How does an antibody grip a surface where exposed hydrophobic side chains lie among charges of both signs? This site on a fimbrial subunit from Proteus mirabilis mixes isoleucine, leucine and tryptophan with acidic and basic groups, so a binder must cover the greasy parts without stranding a charge. The structures and binding outcomes here are all computed predictions, with no affinity measurements behind them.

The target sequence: MTNELRFFFGKNVGINKVDGINYTESVNYTLVCDANLKGWDLGLSIIGPKTQFDEAALQTNIPDLGIHLTQDGKPFKLNERIAISPDSPPVIQAVPVKRPGSTLPEGAFEVSATLLAEYQ

The starting antibody Fv: VH: EVQLQQSGAELVRPGALVKLSCKASGFTFTDHKIHWVKQRPEQGLELIGWIKPKRGKTIYDPKFQDKASITADTSSNTAYLQLSSLTSEDTAVYYCARKLIVDLDYWGQGTTLTVSS VL: DIKMTQSPSSMSASLGESVTITCKASRDIKNFLSWYQQKPWKSPKTLIYYAQFLEDGVPSRFSGSGSGQDYSLTISSLESDDTATYYCLQSLSELWTFGSGTKLELK

Predicted starting complex, target first:
């Protein structure tokens, strides 16, 4: 079971406001599970390009800019599977982050990733 | 460090049975499917099947349904491939490999099986 | 079953050249495709996962592209270390399927 996630931020993101808190977005997703497999554990993962400075951040076309992902407030590392309950799916959030010490150019960006759910 | 350590080379006669092993370390064994892959020199890589060690579920390529039996022992973190009724067509290198998410990210070193009359 | 048609079966190229290897799936595999390099007497090694993402430690001269049924591995600026056999693998279905392999030799 897969869902494509797209993250789009407008052209005028304030680069001085990119601090890992500003511009946080909730990720909407739905898990559809077979009734016959009720009570089975699920694995949830996000597949996408990883930054060199944050293992939980999607690499954008801007080298020093990533999209940090959390699951219930904890880092959601890319290309790693977490165990979840389908009855209580985690809240996934996305927030822009920059490489420490860097200066970002202005501009809009877009990045996509795949959310994969699988029975364990 | 993730490792899949496979058992040593085997030389066996036709009609025999062999059990190959693949011992996992450096990761939680029950969180990953283990795939078994056959390689004859000129036929490339063929999937035999896989096992989910947590619940013991297996899936086999139909070509190996009556040839192979895949098992796992979660107490020793070891997957096994049993091959029966061996013929010269079973002469190959056999790999175990770990499923990460959408790929096989770690492979054992391979076990050479030679079936000789 | 999903069939993977890989081409060419073998090829020769010179150092510094760029080569492309293709895999065609019998149906849409939604980027569930990975590429492997295998050198003689060695286990396969992942190069590319999910059609386009580079495995850690793999040189950037390897790149993957494609979608749907058609996928490609491109190796730019060939080096002698690239002499190997390359395989694609679809991972959409429960039973994964390898391509037949491409043997790359340097002149």
């Amino acid at each position: 079971m897969t869902n494509e996630l797209r993250f789009f931020f407008g052209k005028n993101v304030g680069i001085n406001k990119v601090d890992g808190i500003n511009y946080t977005e909730s990720v909407n997703y739905t898990l559809v599970c077979d009734a016959n497999l009720k009570g089975w554990d699920l694995g949830l993962s996000i597949i996408g390009p990883k930054t060199q400075f944050d293992e939980a951040a999607l690499q954008t076309n801007i080298p020093d800019l990533g999209i940090h992902l959390t699951q219930d407030g904890k880092p959601f590392k890319l290309n790693e599977r977490i165990a979840i309950s389908p009855d209580s799916p985690p809240v996934i959030q996305a927030v822009p982050v920059k490489r420490p010490g860097s200066t970002l150019p202005e501009g809009a960006f877009e990045v996509s990733a795949t959310l994969l759910a699988e029975y364990q | 460090e993730v490792q899949l350590q496979q058992s040593g080379a085997e030389l066996v006669r036709p009609g025999a049975l062999v059990k190959l092993s693949c011992k996992a370390s450096g990761f939680t064994f029950t969180d990953h499917k283990i795939h078994w892959v056959k390689q004859r020199p000129e036929q490339g890589l063929e999937l035999i099947g896989w096992i989910k060690p947590k619940r013991g579920k297996t899936i086999y390529d139909p070509k190996f349904q009556d040839k192979a039996s895949i098992t796992a022992d979660t107490s020793s973190n070891t997957a096994y491939l049993q091959l029966s009724s061996l013929t010269s067509e079973d002469t190959a290198v056999y790999y175990c490999a770990r499923k990460l998410i959408v790929d096989l990210d770690y492979w054992g070193q391979g076990t050479t099986l030679t079936v000789s009359s | 079953d999903i069939k993977m048609t890989q081409s060419p079966s073998s090829m020769s190229a010179s150092l510094g050249e760029s080569v492309t290897i293709t895999c065609k799936a019998s149906r849409d595999i939604k980027n569930f495709l990975s590429w492997y390099q295998q050198k003689p007497w060695k286990s396969p090694k992942t190069l590319i996962y999910y059609a386009q993402f580079l495995e850690d430690g793999v040189p950037s001269r390897f790149s993957g592209s494609g979608s749907g049924q058609d996928y490609s591995l491109t190796i730019s600026s060939l080096e002698s270390d690239d002499t190997a056999t390359y395989y694609c693998l679809q991972s959409l279905s429960e039973l994964w399927t390898f391509g037949s392999g491409t043997k790359l030799e340097l002149k």

Numbering runs sequentially along each chain. Binder residues are marked VH or VL, and unmarked residues belong to the target.

What happens with tryptophan in place of VH Arg55? Predicted binding is essentially unchanged. The arginine, in CDR-H2, rests against Trp40, whereas the tryptophan lies against Gln120, and VH Lys52 loses its contacts with Tyr119 and Gln120. The large ring seems to trade one set of contacts for another, and the starting design stays.

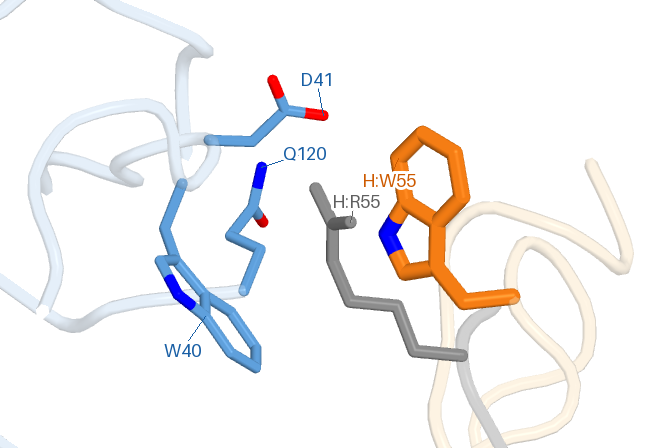
Tryptophan in place of VH Arg55 near Trp40, Asp41 and Gln120, with the old side chain gray, the new one orange and target residues blue. Here and below, any dashes link polar atoms that lie close in one sampled model; only those that persist from model to model count as bonds in the text.

How about leucine in place of VL Phe53? This is predicted to improve binding. The CDR-L2 phenylalanine touches Ile47, Gly48 and Pro49; leucine keeps only the last two, and VH Lys52 loses a hydrogen bond to the Gln120 backbone. Those losses do not explain the gain, though a smaller hydrophobic group may sit more comfortably against this loop. The mutation is carried forward.

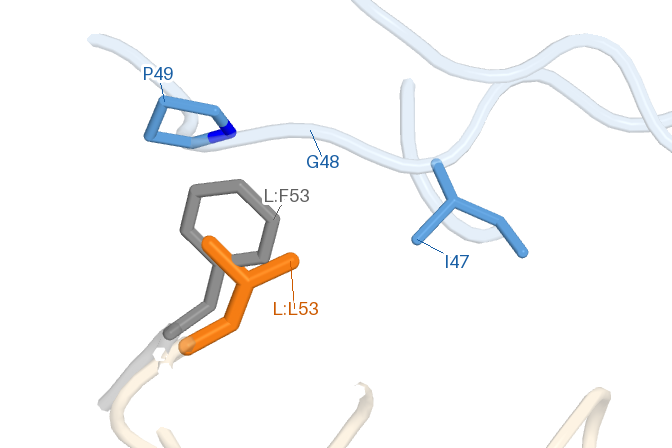
Leucine in place of VL Phe53, beside Ile47, Gly48 and Pro49.

What follows from methionine in place of VH Ile101, phenylalanine in place of VL Tyr49 and isoleucine in place of VL Tyr50? Together they are expected to reduce affinity sharply, and no reliable complex emerges. Beforehand, VH Ile101 in CDR-H3 nestles among Ser45, Ile47, Asn79 and Glu80, while the tyrosines hydrogen-bond to Asn79 and Thr114, respectively. The trial removes both hydroxyls and a branched side chain at once, so the blame cannot be assigned.

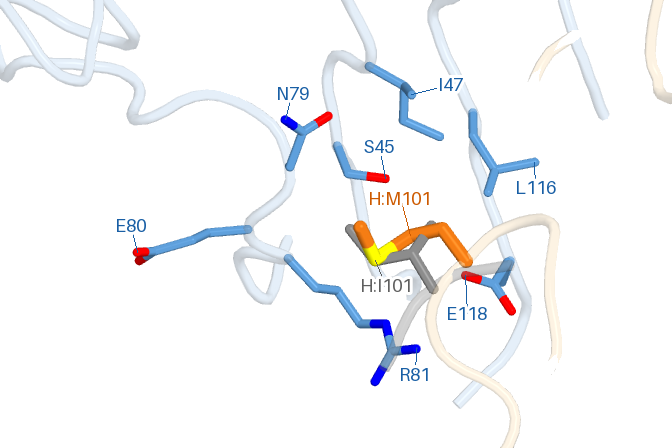
Methionine in place of VH Ile101, with Ser45, Ile47, Asn79 and Glu80 among the surrounding residues.

Does arginine in place of VH Lys52 matter? It makes little difference to predicted binding and is not kept. Both side chains lie against Gln120, and the backbone hydrogen bond simply moves from Tyr119 to Gln120. Either long donor appears able to reach the end of the target chain.

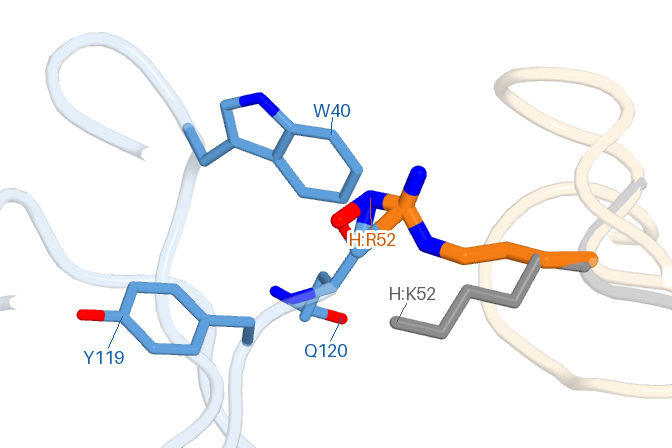
Arginine in place of VH Lys52, near Trp40, Tyr119 and Gln120.

What about lysine in place of VH Arg55, glutamate in place of VL Tyr49 and isoleucine in place of VL Tyr50? The set is predicted to impair binding severely. VH position 55 loses only faint contacts, but the glutamate gives up the framework tyrosine's hold on Asn79, and the isoleucine keeps Ile47 while losing Thr114. The salt bridge from VL Asp56 to Lys50 also disappears. Stripping two neighbouring rings plausibly loosens the VL side of the interface.

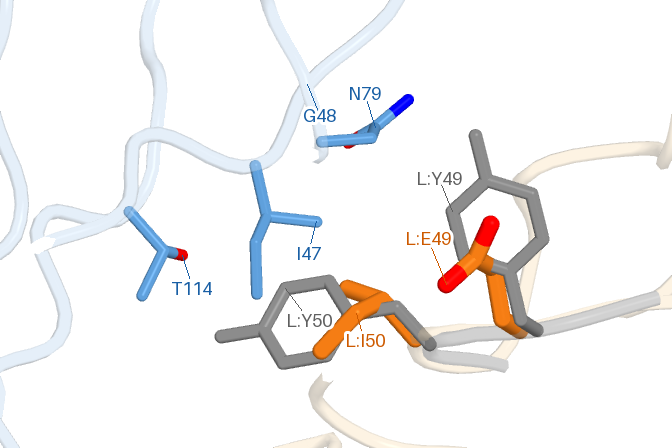
Isoleucine in place of VL Tyr50 and glutamate in place of VL Tyr49, near Ile47, Asn79 and Thr114.

How does the design respond to glutamine in place of VH His32, arginine in place of VH Lys54 and isoleucine in place of VH Val102? The mutations are expected to reduce affinity greatly, leaving the binder without a dependable placement. VH Lys54 had formed a salt bridge with Asp41, while VH His32 only grazed Arg81 and VH Val102 brushed Ile47 and Leu116. These contacts do not explain so large a loss from fairly conservative changes.

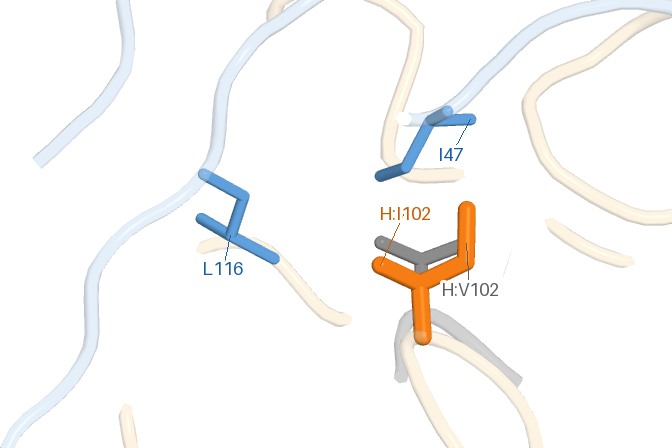
Isoleucine in place of VH Val102, beside Ile47 and Leu116.

What comes of tyrosine in place of VH Arg55, arginine in place of VL Phe32 and arginine in place of VL Asp56? The combination is predicted to impair binding markedly. VH Tyr55 hardly reaches Asp41. VL Arg32 swaps contact with Thr2 and Leu116 for salt bridges to Glu4 and Glu118, and VL Arg56 pairs with Glu55 where the aspartate paired with Lys50. Exposed ion pairs compete with water and may not repay the lost hydrophobic cover. The best design so far stands.

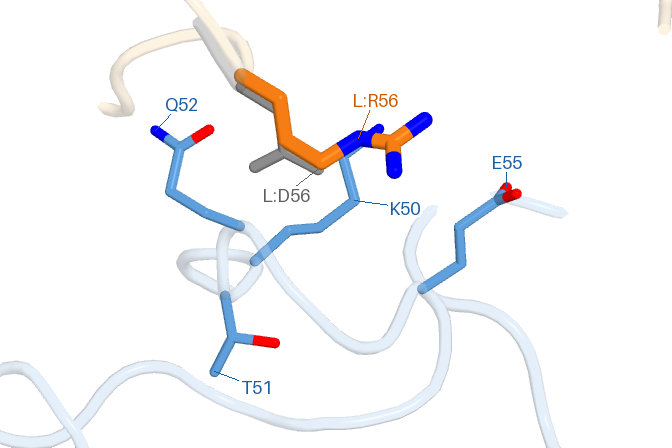
Arginine in place of VL Asp56 near Lys50, Gln52 and Glu55, with the old binder laid onto the new pose.

And leucine in place of VL Phe32, by itself? It is expected to reduce affinity. The CDR-L1 ring lies against Thr2 and Leu116, whereas leucine only skims Thr2, and the bridge from VL Asp56 to Lys50 is lost too. Hydrophobicity alone seems insufficient here, probably because reaching Leu116 takes the ring's size.

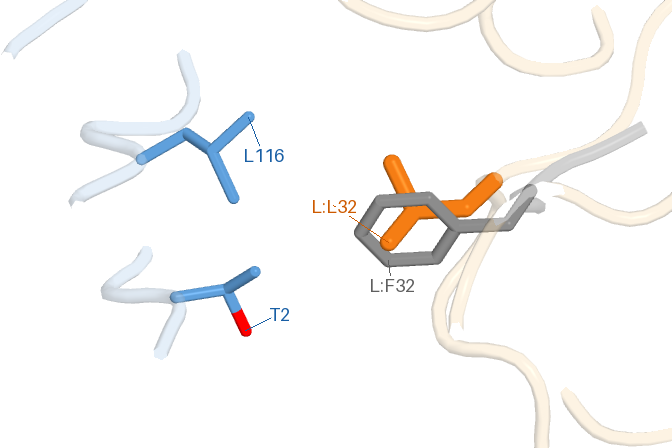
Leucine in place of VL Phe32, next to Thr2 and Leu116.

What does lysine in place of VH Arg55 do alone? Predicted binding holds about level, and the mutation is set aside. The arginine's light touch on Trp40 and Gln120 gives way to no lasting contact. This suggests that the earlier trial containing this lysine suffered from its VL tyrosine mutations.

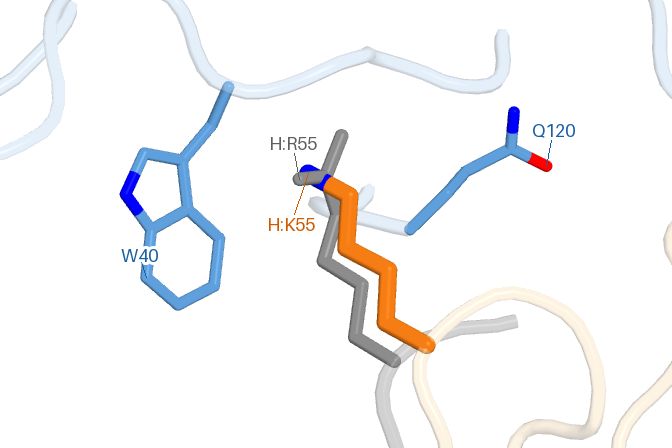
Lysine in place of VH Arg55, near Trp40 and Gln120.

What is the effect of isoleucine in place of VH Lys33, asparagine in place of VH Lys52 and valine in place of VH Ile101? The trio is predicted to improve binding greatly, and all three are carried forward. VH Ile33 in CDR-H1 settles against Gln120, where lysine had no steady partner. VH Asn52 hydrogen-bonds to Asp41 and the Gln120 backbone instead of the Tyr119 backbone, and VH Val101 keeps the isoleucine's four neighbours. VH Arg55 gains Asp41 and VH Lys57 gains Trp40. Two backbone hydrogen bonds to Arg81 go, as does its unfavourable closeness to VH Lys99. Shorter, neutral side chains may let VH fit more snugly, but no single mutation can be credited.

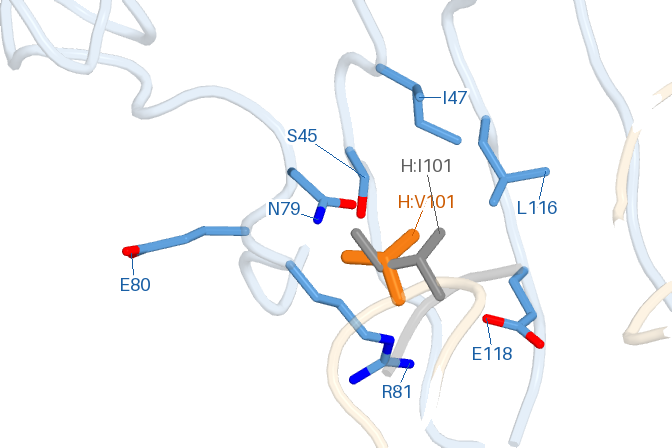
Valine in place of VH Ile101, with Ser45, Ile47, Asn79 and Glu80 among the residues shown.

How do tryptophan in place of VH Ile33, lysine in place of VL Tyr50 and phenylalanine in place of VL Leu53 fare? Against the updated best design so far, they are expected to reduce affinity steeply. The tryptophan still meets Gln120 and the lysine retains Ile47 and Thr114, but the phenylalanine keeps only Pro49, losing Gly48. VH Asn52 loses its Gln120 bond, VH Arg55 takes over the Asp41 bridge from VH Lys54, and VH Lys99 again approaches Arg81. Added bulk may shift the fit, and charge beside Ile47 may also cost.

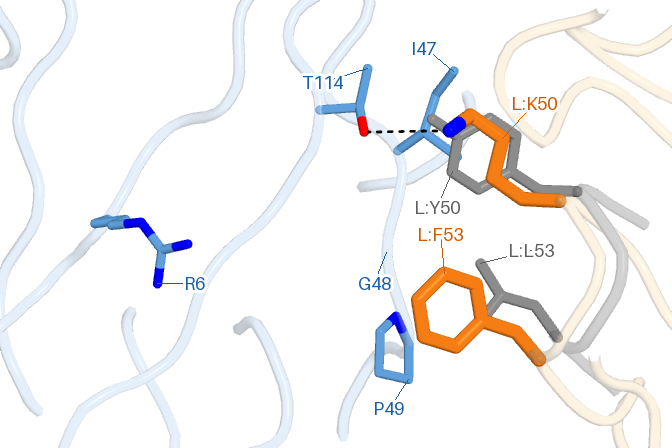
Lysine in place of VL Tyr50 and phenylalanine in place of VL Leu53, near Ile47, Gly48, Pro49 and Thr114.

What happens with lysine in place of VH Ile33, tyrosine in place of VH Lys57 and arginine in place of VH Leu100? These are predicted to impair binding. The tyrosine preserves contact with Trp40, and the arginine brushes Asn79 as the leucine did. The restored VH Lys33 scarcely meets Gln120, however, and VH Arg55 lets go of Asp41 and the Gln120 backbone. That is consistent with isoleucine helping at VH position 33, without isolating it.

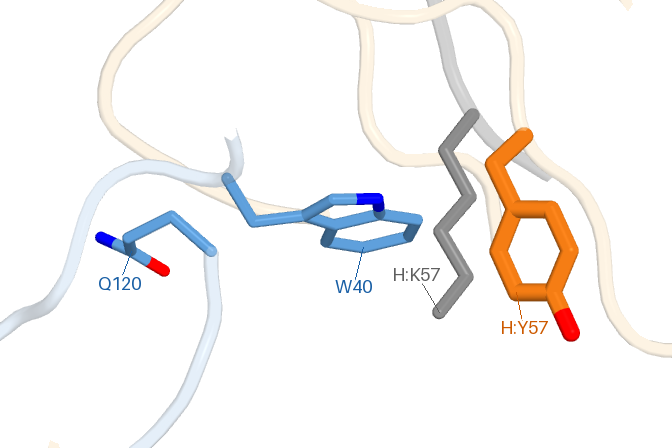
Tyrosine in place of VH Lys57, with Trp40 and Gln120.

Does methionine in place of VL Tyr50 change anything? Expected affinity stays much the same, so tyrosine remains. Methionine cannot reproduce the hydrogen bond to Thr114 but still covers it and Ile47, while VH Val102 and VL Tyr49 gain contact with Ile47. Nonpolar coverage apparently matters more here than the hydroxyl.

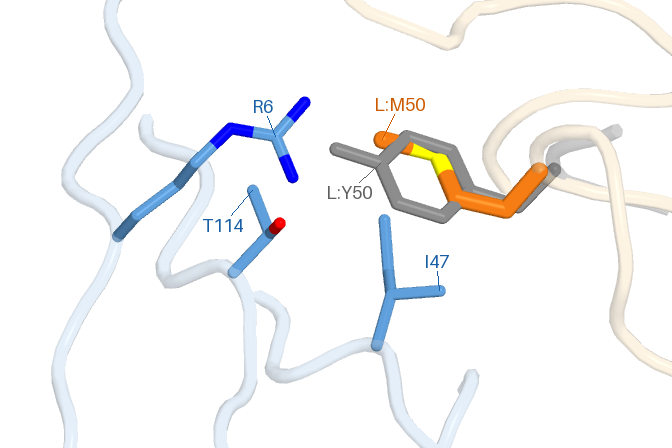
Methionine in place of VL Tyr50, near Arg6, Ile47 and Thr114.

What about asparagine in place of VH Arg55? No clear change in binding is predicted, and it is not adopted. Asparagine gives up contact with Trp40 and Asp41 but keeps the hydrogen bond to the Gln120 backbone, and VH Lys99 gains a bond to Gln120. The positive charge at this position appears dispensable.

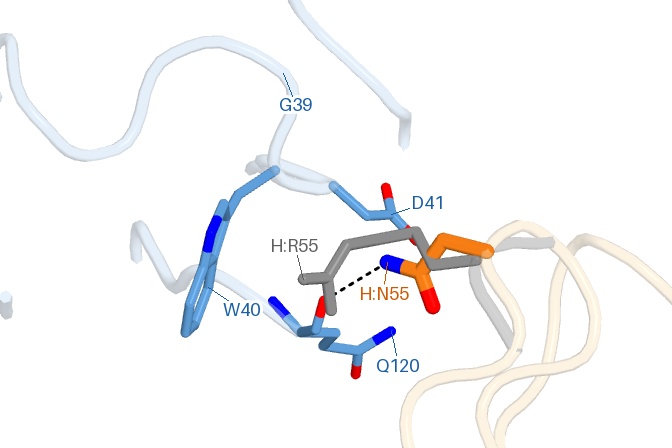
Asparagine in place of VH Arg55, near Gly39, Trp40, Asp41 and Gln120.

What results from serine in place of VH Val101, histidine in place of VL Phe32 and arginine in place of VL Tyr50? They are predicted to impair binding heavily, and the model finds no convincing arrangement. The original residues cover Ile47, Leu116 and Thr114 between them. Making all three more polar probably removes much of the hydrophobic grip, though their individual shares are unknown.

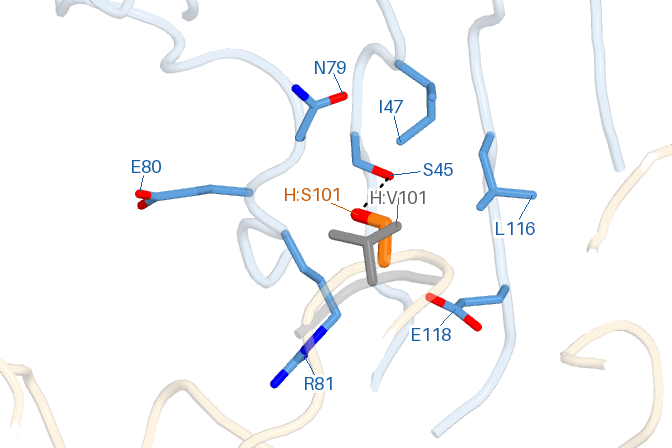
Serine in place of VH Val101, amid residues including Ser45, Ile47, Asn79 and Glu80.

And lysine in place of VH Val101, alone? This one mutation is expected to reduce affinity drastically, with no trustworthy complex formed. Valine fits among Ser45, Ile47, Asn79 and Glu80. Despite the acidic neighbour, a long, charged side chain probably cannot occupy that space without crowding or shedding its water.

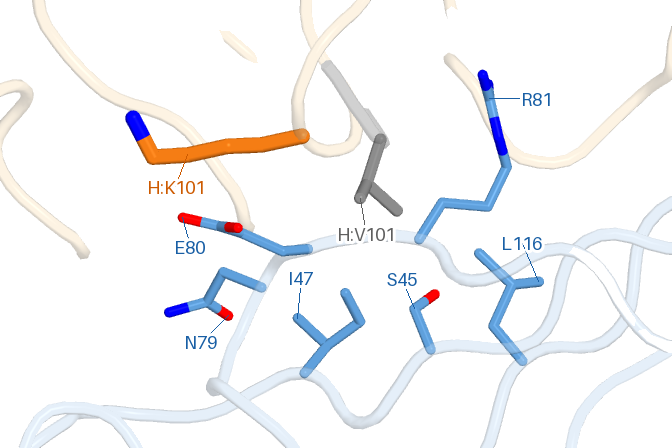
Lysine in place of VH Val101, amid residues including Ser45, Ile47, Glu80 and Arg81.

The best design overall carries VH Ile33, VH Asn52, VH Val101 and VL Leu53. These mutations are predicted to improve binding greatly over the start, and the interface is modelled with confidence.

Its sequence: VH: EVQLQQSGAELVRPGALVKLSCKASGFTFTDHIIHWVKQRPEQGLELIGWINPKRGKTIYDPKFQDKASITADTSSNTAYLQLSSLTSEDTAVYYCARKLVVDLDYWGQGTTLTVSS VL: DIKMTQSPSSMSASLGESVTITCKASRDIKNFLSWYQQKPWKSPKTLIYYAQLLEDGVPSRFSGSGSGQDYSLTISSLESDDTATYYCLQSLSELWTFGSGTKLELK

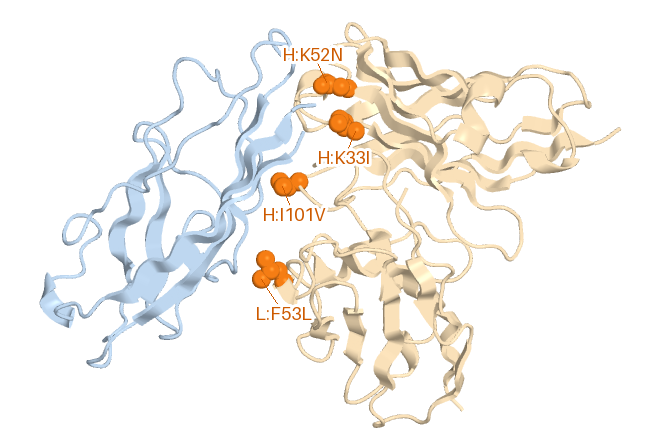
The final complex, with the target pale blue, the binder pale orange and side chains that differ from the start as orange spheres.

For this target, the predictions favor a hydrophobic centre with polar contacts around it. They call for a compact, branched side chain at VH 101 against Ile47, phenylalanine at VL 32 reaching Leu116, tyrosine or methionine at VL 50 over Ile47 and Thr114, and leucine at VL 53 against Gly48 and Pro49. Near Gln120 and Asp41, they favor isoleucine at VH 33 and asparagine at VH 52, as tested together with VH Val101. The best design also retains VL Tyr49 against Asn79 and three salt bridges: VH Lys54 to Asp41, VH Lys99 to Glu118 and VL Asp56 to Lys50. VH 55 tolerates varied side chains. The predictions argue against lysine at VH 101, shrinking VL Phe32 to leucine, replacing both VL Tyr49 and VL Tyr50 at once, and trading hydrophobic cover for extra charge.